The target is the Bacillales proteasome lid subunit RPN8/RPN11, with a Jab1/MPN metalloenzyme (JAMM) motif: MGDAGRHNPLTGALDLTFDQHVFKTMIQHCLESRPLEACGLLSGKNDQGATTIFPMINILQKPDRFEMDPKQIREVLQHIKSKSNKLVGIYHSHPTAPPYPSKIDVAYANYPEVVYIIVSLMKPVPEVRCFRIVNHRIIPIQHRVM

The starting binder is an antibody Fv: VH: QVQLQESGPGLVKPSETLSLTCTVSGFSRGGLVIHWVRQAPGKGLEWLGVITYNGDTDYNTPFTSRLTISVDTSKNQFSLKLSSVTAADTAVYYCARQFQRAFLHWGQGTLVTVSS VL: EIVLTQSPDFQSVTPKEKVTITCRASQSVLSQLHWYQQKPDQSPKLLIKHRSILASGIPSRFSGSGSGTDFTLTINSLEAEDAATYYCQQTHESPLTFGQGTKLEIK

Co-folded model of the target and the binder:
Amino acid sequence: MGDAGRHNPLTGALDLTFDQHVFKTMIQHCLESRPLEACGLLSGKNDQGATTIFPMINILQKPDRFEMDPKQIREVLQHIKSKSNKLVGIYHSHPTAPPYPSKIDVAYANYPEVVYIIVSLMKPVPEVRCFRIVNHRIIPIQHRVM
Amino acid sequence: QVQLQESGPGLVKPSETLSLTCTVSGFSRGGLVIHWVRQAPGKGLEWLGVITYNGDTDYNTPFTSRLTISVDTSKNQFSLKLSSVTAADTAVYYCARQFQRAFLHWGQGTLVTVSS
Amino acid sequence: EIVLTQSPDFQSVTPKEKVTITCRASQSVLSQLHWYQQKPDQSPKLLIKHRSILASGIPSRFSGSGSGTDFTLTINSLEAEDAATYYCQQTHESPLTFGQGTKLEIK
């Protein structure tokens, strides 16, 4: 079964499970940041569960691009490691675009092992999609909220 | 331009309920996160709690049994009720809008005096 | 809860001098430390968000720096209008907390 518009249910790409509080906080952060792109980091005890959220600041202050301060990223990663946790996801919002990685998102994706989460606010109800980005290939990831 | 305005009685008797309203104007719906902060005369700022537009709340620990924060989305109004007040609750009460985790927009504040 | 301790509590300063105010957190707040200015009979005004990012409309003589526990607000070349009380705030974890404040007066 190929990737022609559907995923094989038995091999389903890496699933990402969000704690409900983490998911709600992520959505709220993205909404409150309009019209700018919001961004942040997610961690957990394993690479399939997002149990802690670190909302970050978009240093570009732009509606169509984001960048996090490298010093702040290193500090958060060190904090995650000190808790014996792993970086699980990197999220950002698309205030006026669909929940799919842009060319810029793909070009700047440097963590093939983490899940990239895109929160689209283009429609009245936020839409969330998850991906891995490996060698400029976009791999859809299913997600659940607990 | 986003504006917040607190309103309510300036004098409340001990043991009664303090009730305040924060009215928000000049902002698109969705994504409002409103905090309540108070400041006793001559003292610093004290965080009371927060509410999201969909009604989720979080309260500072000493207030969990006395504090209720609510929202009326049809009027863009956020309410604070603090029960069983004492003189220690005399303060200027502020509402503030969260942006990027910081409190960007603040109301002008309203003084509430608890006195018999 | 995270306690924020500011230093000094009070400082009398001469215009055009450099002023430094510190904020120490009882545990790491990462970069989630913000600074507010409050003038008498006014509401607080956001100056610095996320440790070092200047809020819109704030003069460049204000700057912020620090680590996860030790933070500094700097006013480079103080102006008379900067006489106010300054508060740090952490938003890393609930309950959100403020420092006790630092009052600056003009000599």

The site includes a helical stretch of the target bearing Lys24, Gln28 and Glu32, a strand and loop with Phe54, Pro55 and Ile57, and another helical stretch from Lys71 to His79. Binder residues are marked VH or VL, and all others belong to the target. Numbering runs sequentially along each chain and follows no antibody scheme. All structures and effects here come from comparing computed models, and none is measured.

## VH Gln100 to Glu

What happens if VH Gln100, in CDR-H3, becomes the similarly shaped but acidic Glu?

Prediction: The variant ranks about level with the start, which remains the working design. Like Gln, Glu lies against target Ile57 and hydrogen bonds to Glu32 through its backbone. It adds a hydrogen bond to Gln61, and VH Arg29 meets target Arg34, but VH Arg101 loses its backbone bond to Glu32. The gains and the loss may cancel.

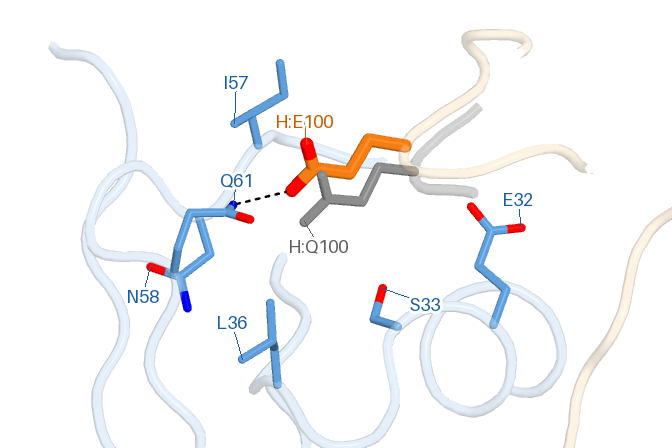
VH Gln100 to Glu, with the old side chain gray, the new one orange, and target residues including Glu32, Ile57 and Gln61 blue. Each close-up shows one of several predicted models, with close polar atoms joined by dashes; the description keeps to bonds found in a majority of the models.

## VL Ser31 to Thr

Does one extra methyl group matter when VL Ser31, in CDR-L1, becomes Thr?

Prediction: The substitution is computed to be unfavorable. Ser rests against Gln72 on a target helix. Branching may crowd that spot, but the variant cannot be placed reliably on the target, so this is only a guess.

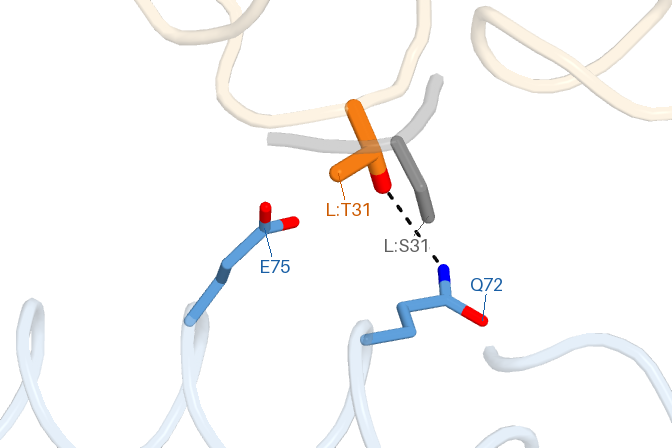
VL Ser31 to Thr beside target Gln72 and Glu75.

## VL Ile53 to Arg

How does the design respond when hydrophobic VL Ile53, in CDR-L2, gives way to Arg?

Prediction: Its rank hardly moves, and Ile stays. Arg keeps the contact with target Ile57 and also reaches Ile59, plausibly using its long hydrocarbon stem. Elsewhere, VH Asp56 loses its salt bridge to Lys24, VH Gln100 leaves Ile57, and VH Arg29 comes up against the similarly charged Arg34.

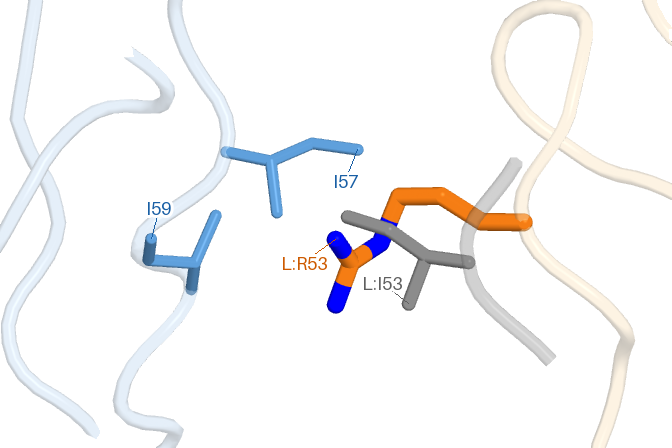
VL Ile53 to Arg with target Ile57 and Ile59.

## VH Arg101 to Asn

What if VH Arg101, in CDR-H3, is shortened to neutral Asn?

Prediction: This variant ranks lower. Arg lies against target Pro55 while its backbone hydrogen bonds to Glu32. Asn may be too short to reach that surface, although its modelled complex is too uncertain to show which contacts survive.

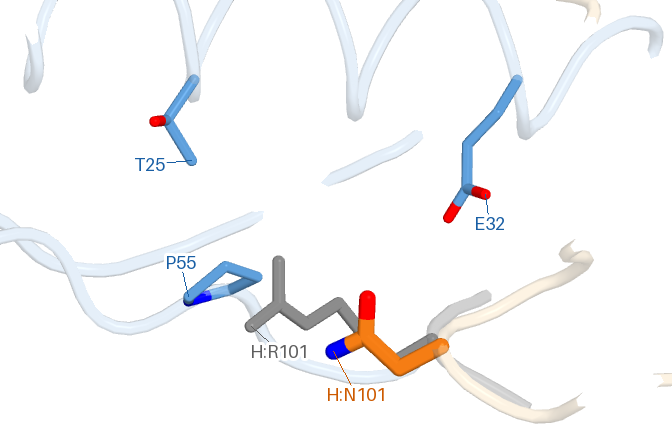
VH Arg101 to Asn near target Thr25, Glu32 and Pro55.

## VH Gln100 to Ser

What does a small polar side chain do when VH Gln100 becomes Ser?

Prediction: It is predicted to impair binding. No dependable arrangement emerges for this complex. Since Gln and Glu both reach target Ile57 and rank alike, a reasonable inference is that length matters here.

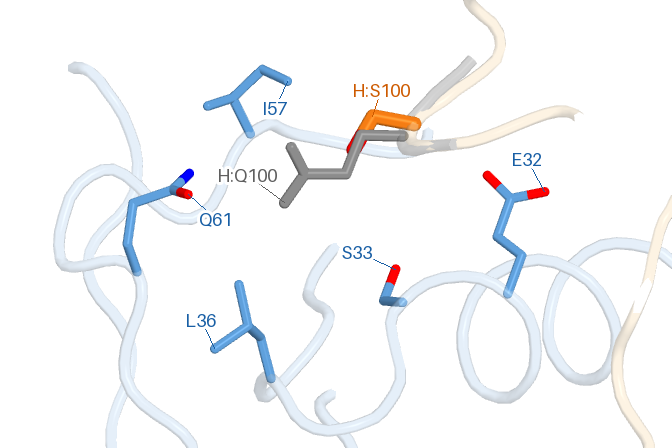
VH Gln100 to Ser among target Glu32, Ile57 and Gln61.

## VH Arg101 to Gln

Where does the design land if VH Arg101 becomes Gln?

Prediction: It ranks far higher and becomes the working design. The contact with target Pro55 remains, and in place of the backbone bond to Glu32, Gln forms hydrogen bonds with both His29 and Glu32. Being one methylene longer than Asn, it may put its amide within reach of these polar helix residues.

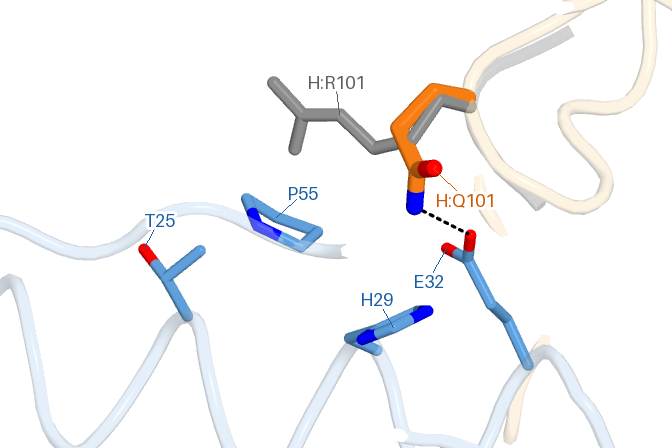
VH Arg101 to Gln with target His29, Glu32 and Pro55.

## VH Arg97 to Glu

What follows from reversing a charge in CDR-H3, VH Arg97 to Glu?

Prediction: The reversal is computed to be strongly unfavorable. Arg only grazes target Glu32 in the working design, and Glu makes no lasting contact. So little direct contact cannot explain the size of the effect. Repulsion from Glu32 or an altered loop shape might.

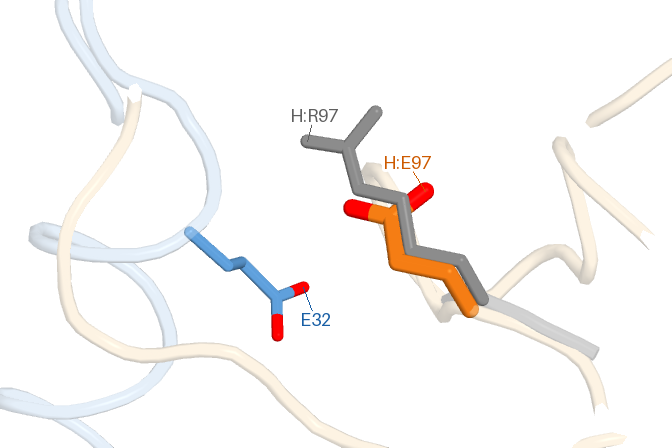
VH Arg97 to Glu, shown with target Glu32.

## VH Gly30 to Trp

What comes of adding a large ring to CDR-H1, with VH Gly30 to Trp?

Prediction: The effect is computed to be neutral, so Gly is kept. Gly scarcely reaches target Leu31, whereas Trp settles against both Leu31 and Pro124. These nonpolar partners suit a ring, and the contacts do not explain why no advantage follows.

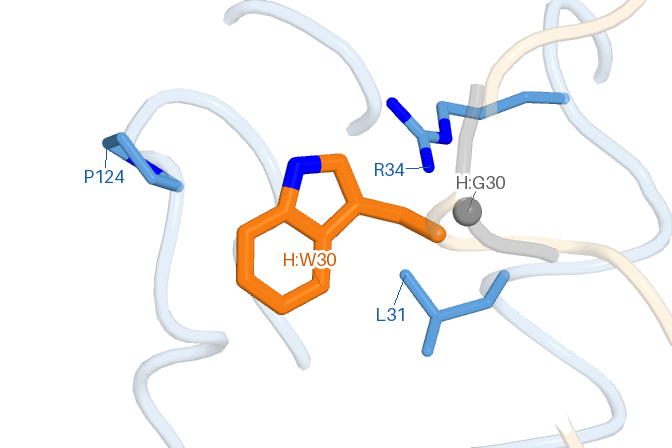
VH Gly30 to Trp near target Leu31, Arg34 and Pro124.

## VL His50 to Met

How does a flexible nonpolar chain compare with a ring when VL His50, in CDR-L2, becomes Met?

Prediction: The variant ranks far lower. Both residues sit against target Ile57, so the contacts leave the drop unexplained. The flat shape or polar nitrogens of His may support the local structure in a way Met cannot.

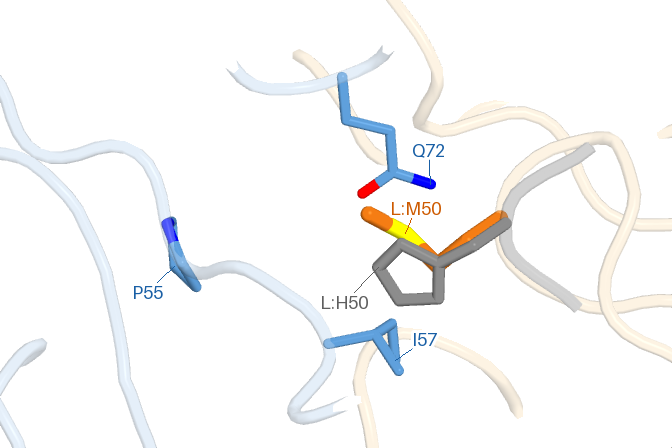
VL His50 to Met with target Pro55, Ile57 and Gln72.

## VH Gln98 to Arg

What does an added positive charge do in CDR-H3, with VH Gln98 to Arg?

Prediction: It is predicted to improve binding, and it joins VH Gln101 in the working design. Both side chains lie against target Glu32, but Arg turns a hydrogen bond into a salt bridge, a likely source of the gain.

The surroundings shift too. VH Val33 gains contact with Leu31 and Glu32, and VH His35 hydrogen bonds to Glu32. Meanwhile VH Asp56 loses its salt bridge to Lys24, VH Gln100 its backbone bond to Glu32, and VL Ser31 its contact with Gln72.

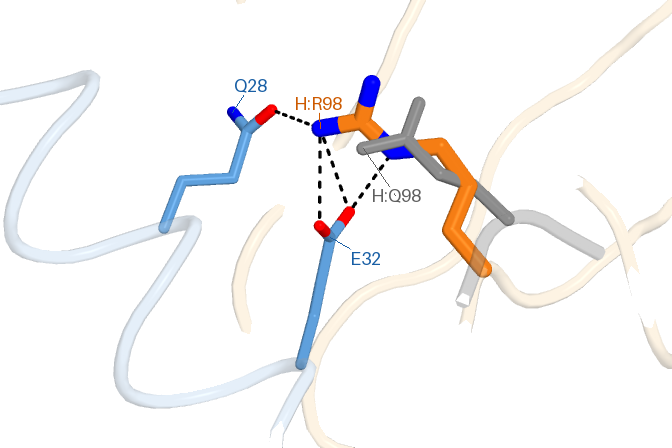
VH Gln98 to Arg beside target Gln28 and Glu32.

## VH Arg97 to Asn

With another Arg now next door, what happens when VH Arg97 becomes Asn?

Prediction: The design ranks lower. Asn gives up the faint touch on target Glu32. VL Ser31 regains Gln72, but VH Val33 leaves Leu31, VH His35 leaves Glu32, and VH Gln101 leaves Pro55. Together with the Glu variant, this suggests that VH Arg97 contributes through its charge or by supporting the loop.

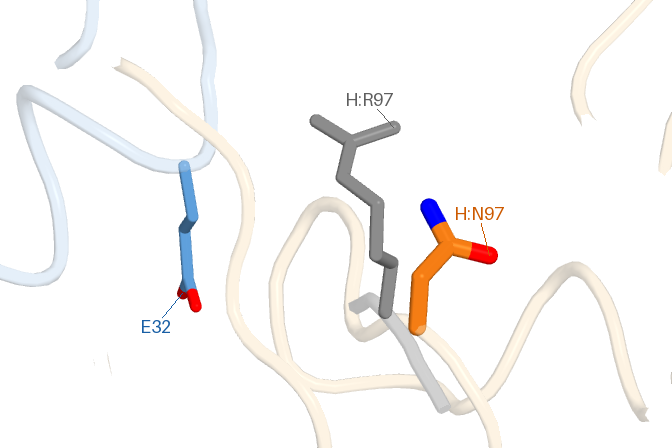
VH Arg97 to Asn, shown with target Glu32.

## VH Gln101 to Arg

What should we expect from returning VH Gln101 to Arg in the present working design?

Prediction: The two rank about the same, and Gln stays. Both contact target His29 and Pro55. Arg restores its backbone bond to Glu32, while VH His35 loses its bond to that residue and VH Phe99 leaves Leu36. The earlier advantage of Gln apparently depends on context, since it disappears with VH Arg98 present.

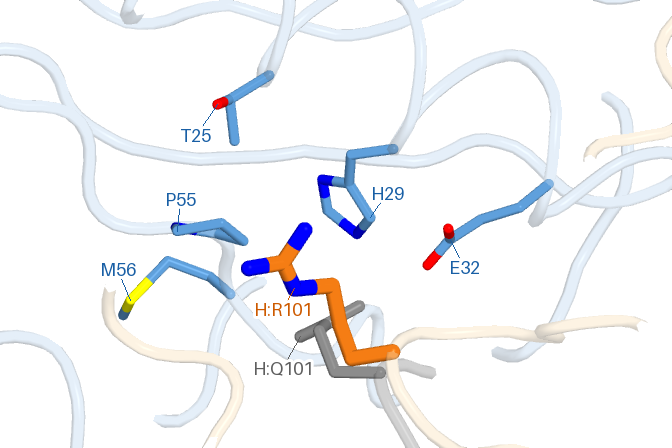
VH Gln101 to Arg among target His29, Glu32 and Pro55.

## VH Leu32 to Lys

Does it matter if VH Leu32, in CDR-H1, becomes a charged Lys?

Prediction: Predicted binding is essentially unchanged, and Leu is retained. Leu has no stable partner on the target. Lys approaches the positive Arg34, and VL His92 loses contact with Phe54. Water may screen the two charges enough to limit repulsion.

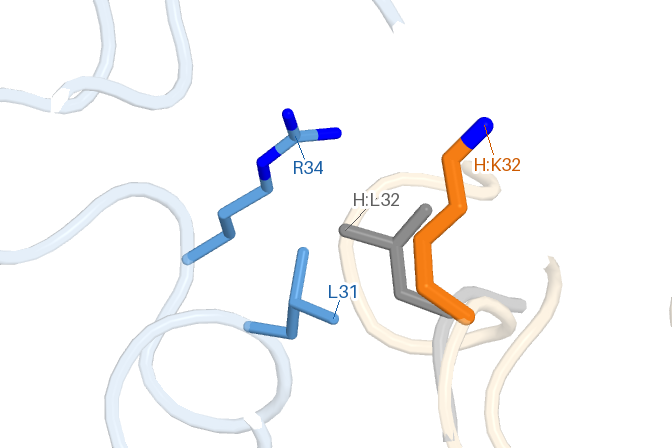
VH Leu32 to Lys near target Leu31 and Arg34.

## VH Gln100 to Ile

How does a branched hydrophobic residue fare, with VH Gln100 to Ile?

Prediction: This substitution is computed to be unfavorable. Gln now only skims target Ile57 and Gln61, and Ile instead brushes Glu32 and Leu36. VH His35 also loses its hydrogen bond to Glu32. With Glu tolerated and Ser disfavored, the position seems to prefer a long polar side chain.

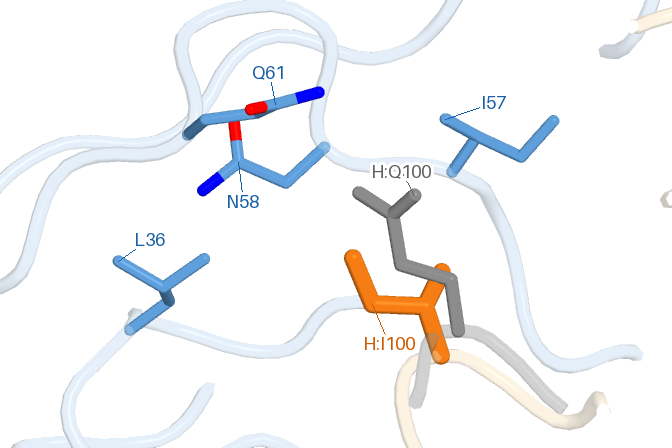
VH Gln100 to Ile with target Leu36, Ile57 and Gln61.

## VL Gln32 to Tyr

What changes when VL Gln32, in CDR-L1, becomes aromatic Tyr?

Prediction: The variant ranks higher and is carried forward as the working design. Tyr preserves the hydrogen bond to the backbone of target Pro55 and adds packing against Phe54 and Pro55. Its ring probably suits this nonpolar patch of strand. Elsewhere, VH Thr57 and VH Arg97 gain hydrogen bonds with Lys24 and the Glu32 backbone, respectively, and VL Leu30 meets Glu75, while VH His35 loses its bond to Glu32.

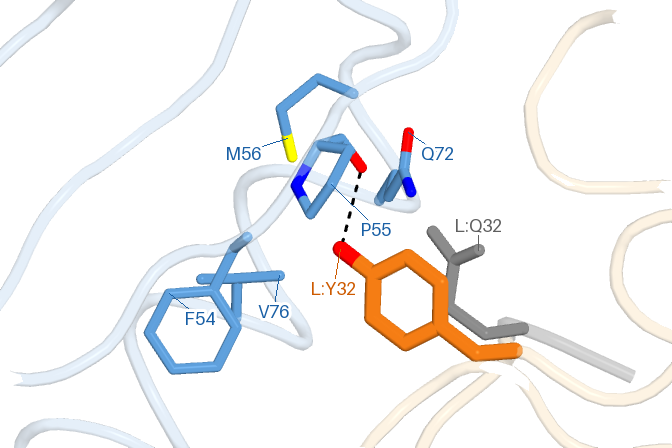
VL Gln32 to Tyr with target Phe54, Pro55 and their neighbors.

## VH Gly30 to Tyr

What does the same side chain do in CDR-H1, with VH Gly30 to Tyr?

Prediction: The ranking holds steady, so Gly remains. Gly has no persistent target contact here, and Tyr only just reaches Arg34. VH Val33 loses Gln28, and VH Thr57 loses its backbone bond to Lys24. As with Trp, added bulk seems to offer little.

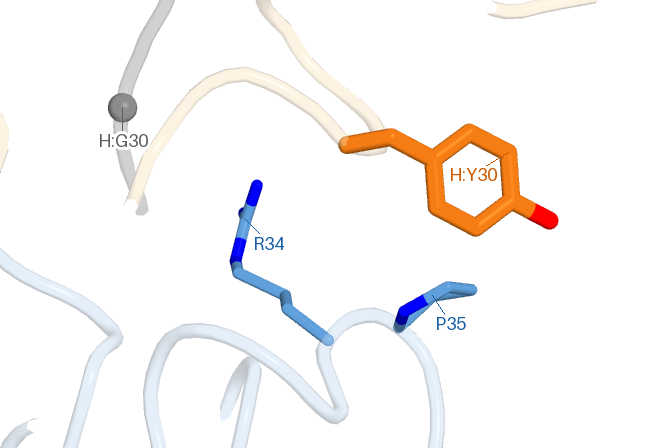
VH Gly30 to Tyr near target Arg34 and Pro35, with the old binder laid onto the new pose.

## VL Tyr32 to Trp

And what if the ring is enlarged, from VL Tyr32 to Trp?

Prediction: The change is computed to be about neutral, and Tyr stays. Trp keeps the packing and the backbone bond, and extends to target Met56, Gln72 and Val76. VL Ser31 gains a hydrogen bond to Gln72 as VH Val33 loses Gln28. What the two rings share at Phe54 and Pro55 may be what counts.

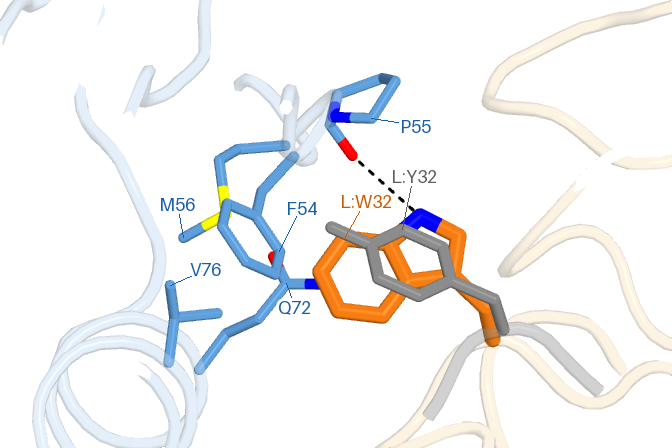
VL Tyr32 to Trp among target Phe54, Pro55, Met56, Gln72 and Val76.

## What the target wants

The best design combines VH Arg101 to Gln, VH Gln98 to Arg and VL Gln32 to Tyr. It ranks far higher than the start, and its interface is modelled with confidence.

Its sequence is: VH: QVQLQESGPGLVKPSETLSLTCTVSGFSRGGLVIHWVRQAPGKGLEWLGVITYNGDTDYNTPFTSRLTISVDTSKNQFSLKLSSVTAADTAVYYCARRFQQAFLHWGQGTLVTVSS VL: EIVLTQSPDFQSVTPKEKVTITCRASQSVLSYLHWYQQKPDQSPKLLIKHRSILASGIPSRFSGSGSGTDFTLTINSLEAEDAATYYCQQTHESPLTFGQGTKLEIK

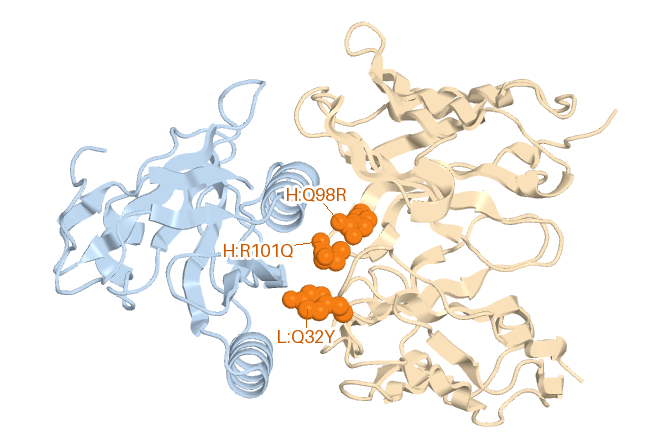
The final complex, with the target pale blue, the binder pale orange, and side chains that differ from the start as orange spheres.

The predictions favor positive charge around target Glu32, with VH Arg98 forming a salt bridge and VH Arg97 bonding to the backbone. At the Phe54 and Pro55 strand, they favor an aromatic residue that can also donate a hydrogen bond, either Tyr or Trp at VL position 32. Long polar side chains suit the nearby part of CDR-H3: Gln or Glu at VH position 100, and Gln at VH position 101, where Arg does about as well once VH Arg98 is present.

Around these, VL His50 covers Ile57, while VH Val33 and VL Leu30 supply nonpolar packing. VH Asp56 pairs with Lys24 and VL Arg51 with Glu75. Of these five, only VL His50 is tested by substitution.

The predictions disfavor Glu or Asn at VH position 97, Ser or Ile at VH position 100, Asn at VH position 101, Thr at VL position 31 and Met at VL position 50. They give no reward for bulky rings at VH position 30, so touching more of this target is not enough to raise a design's rank.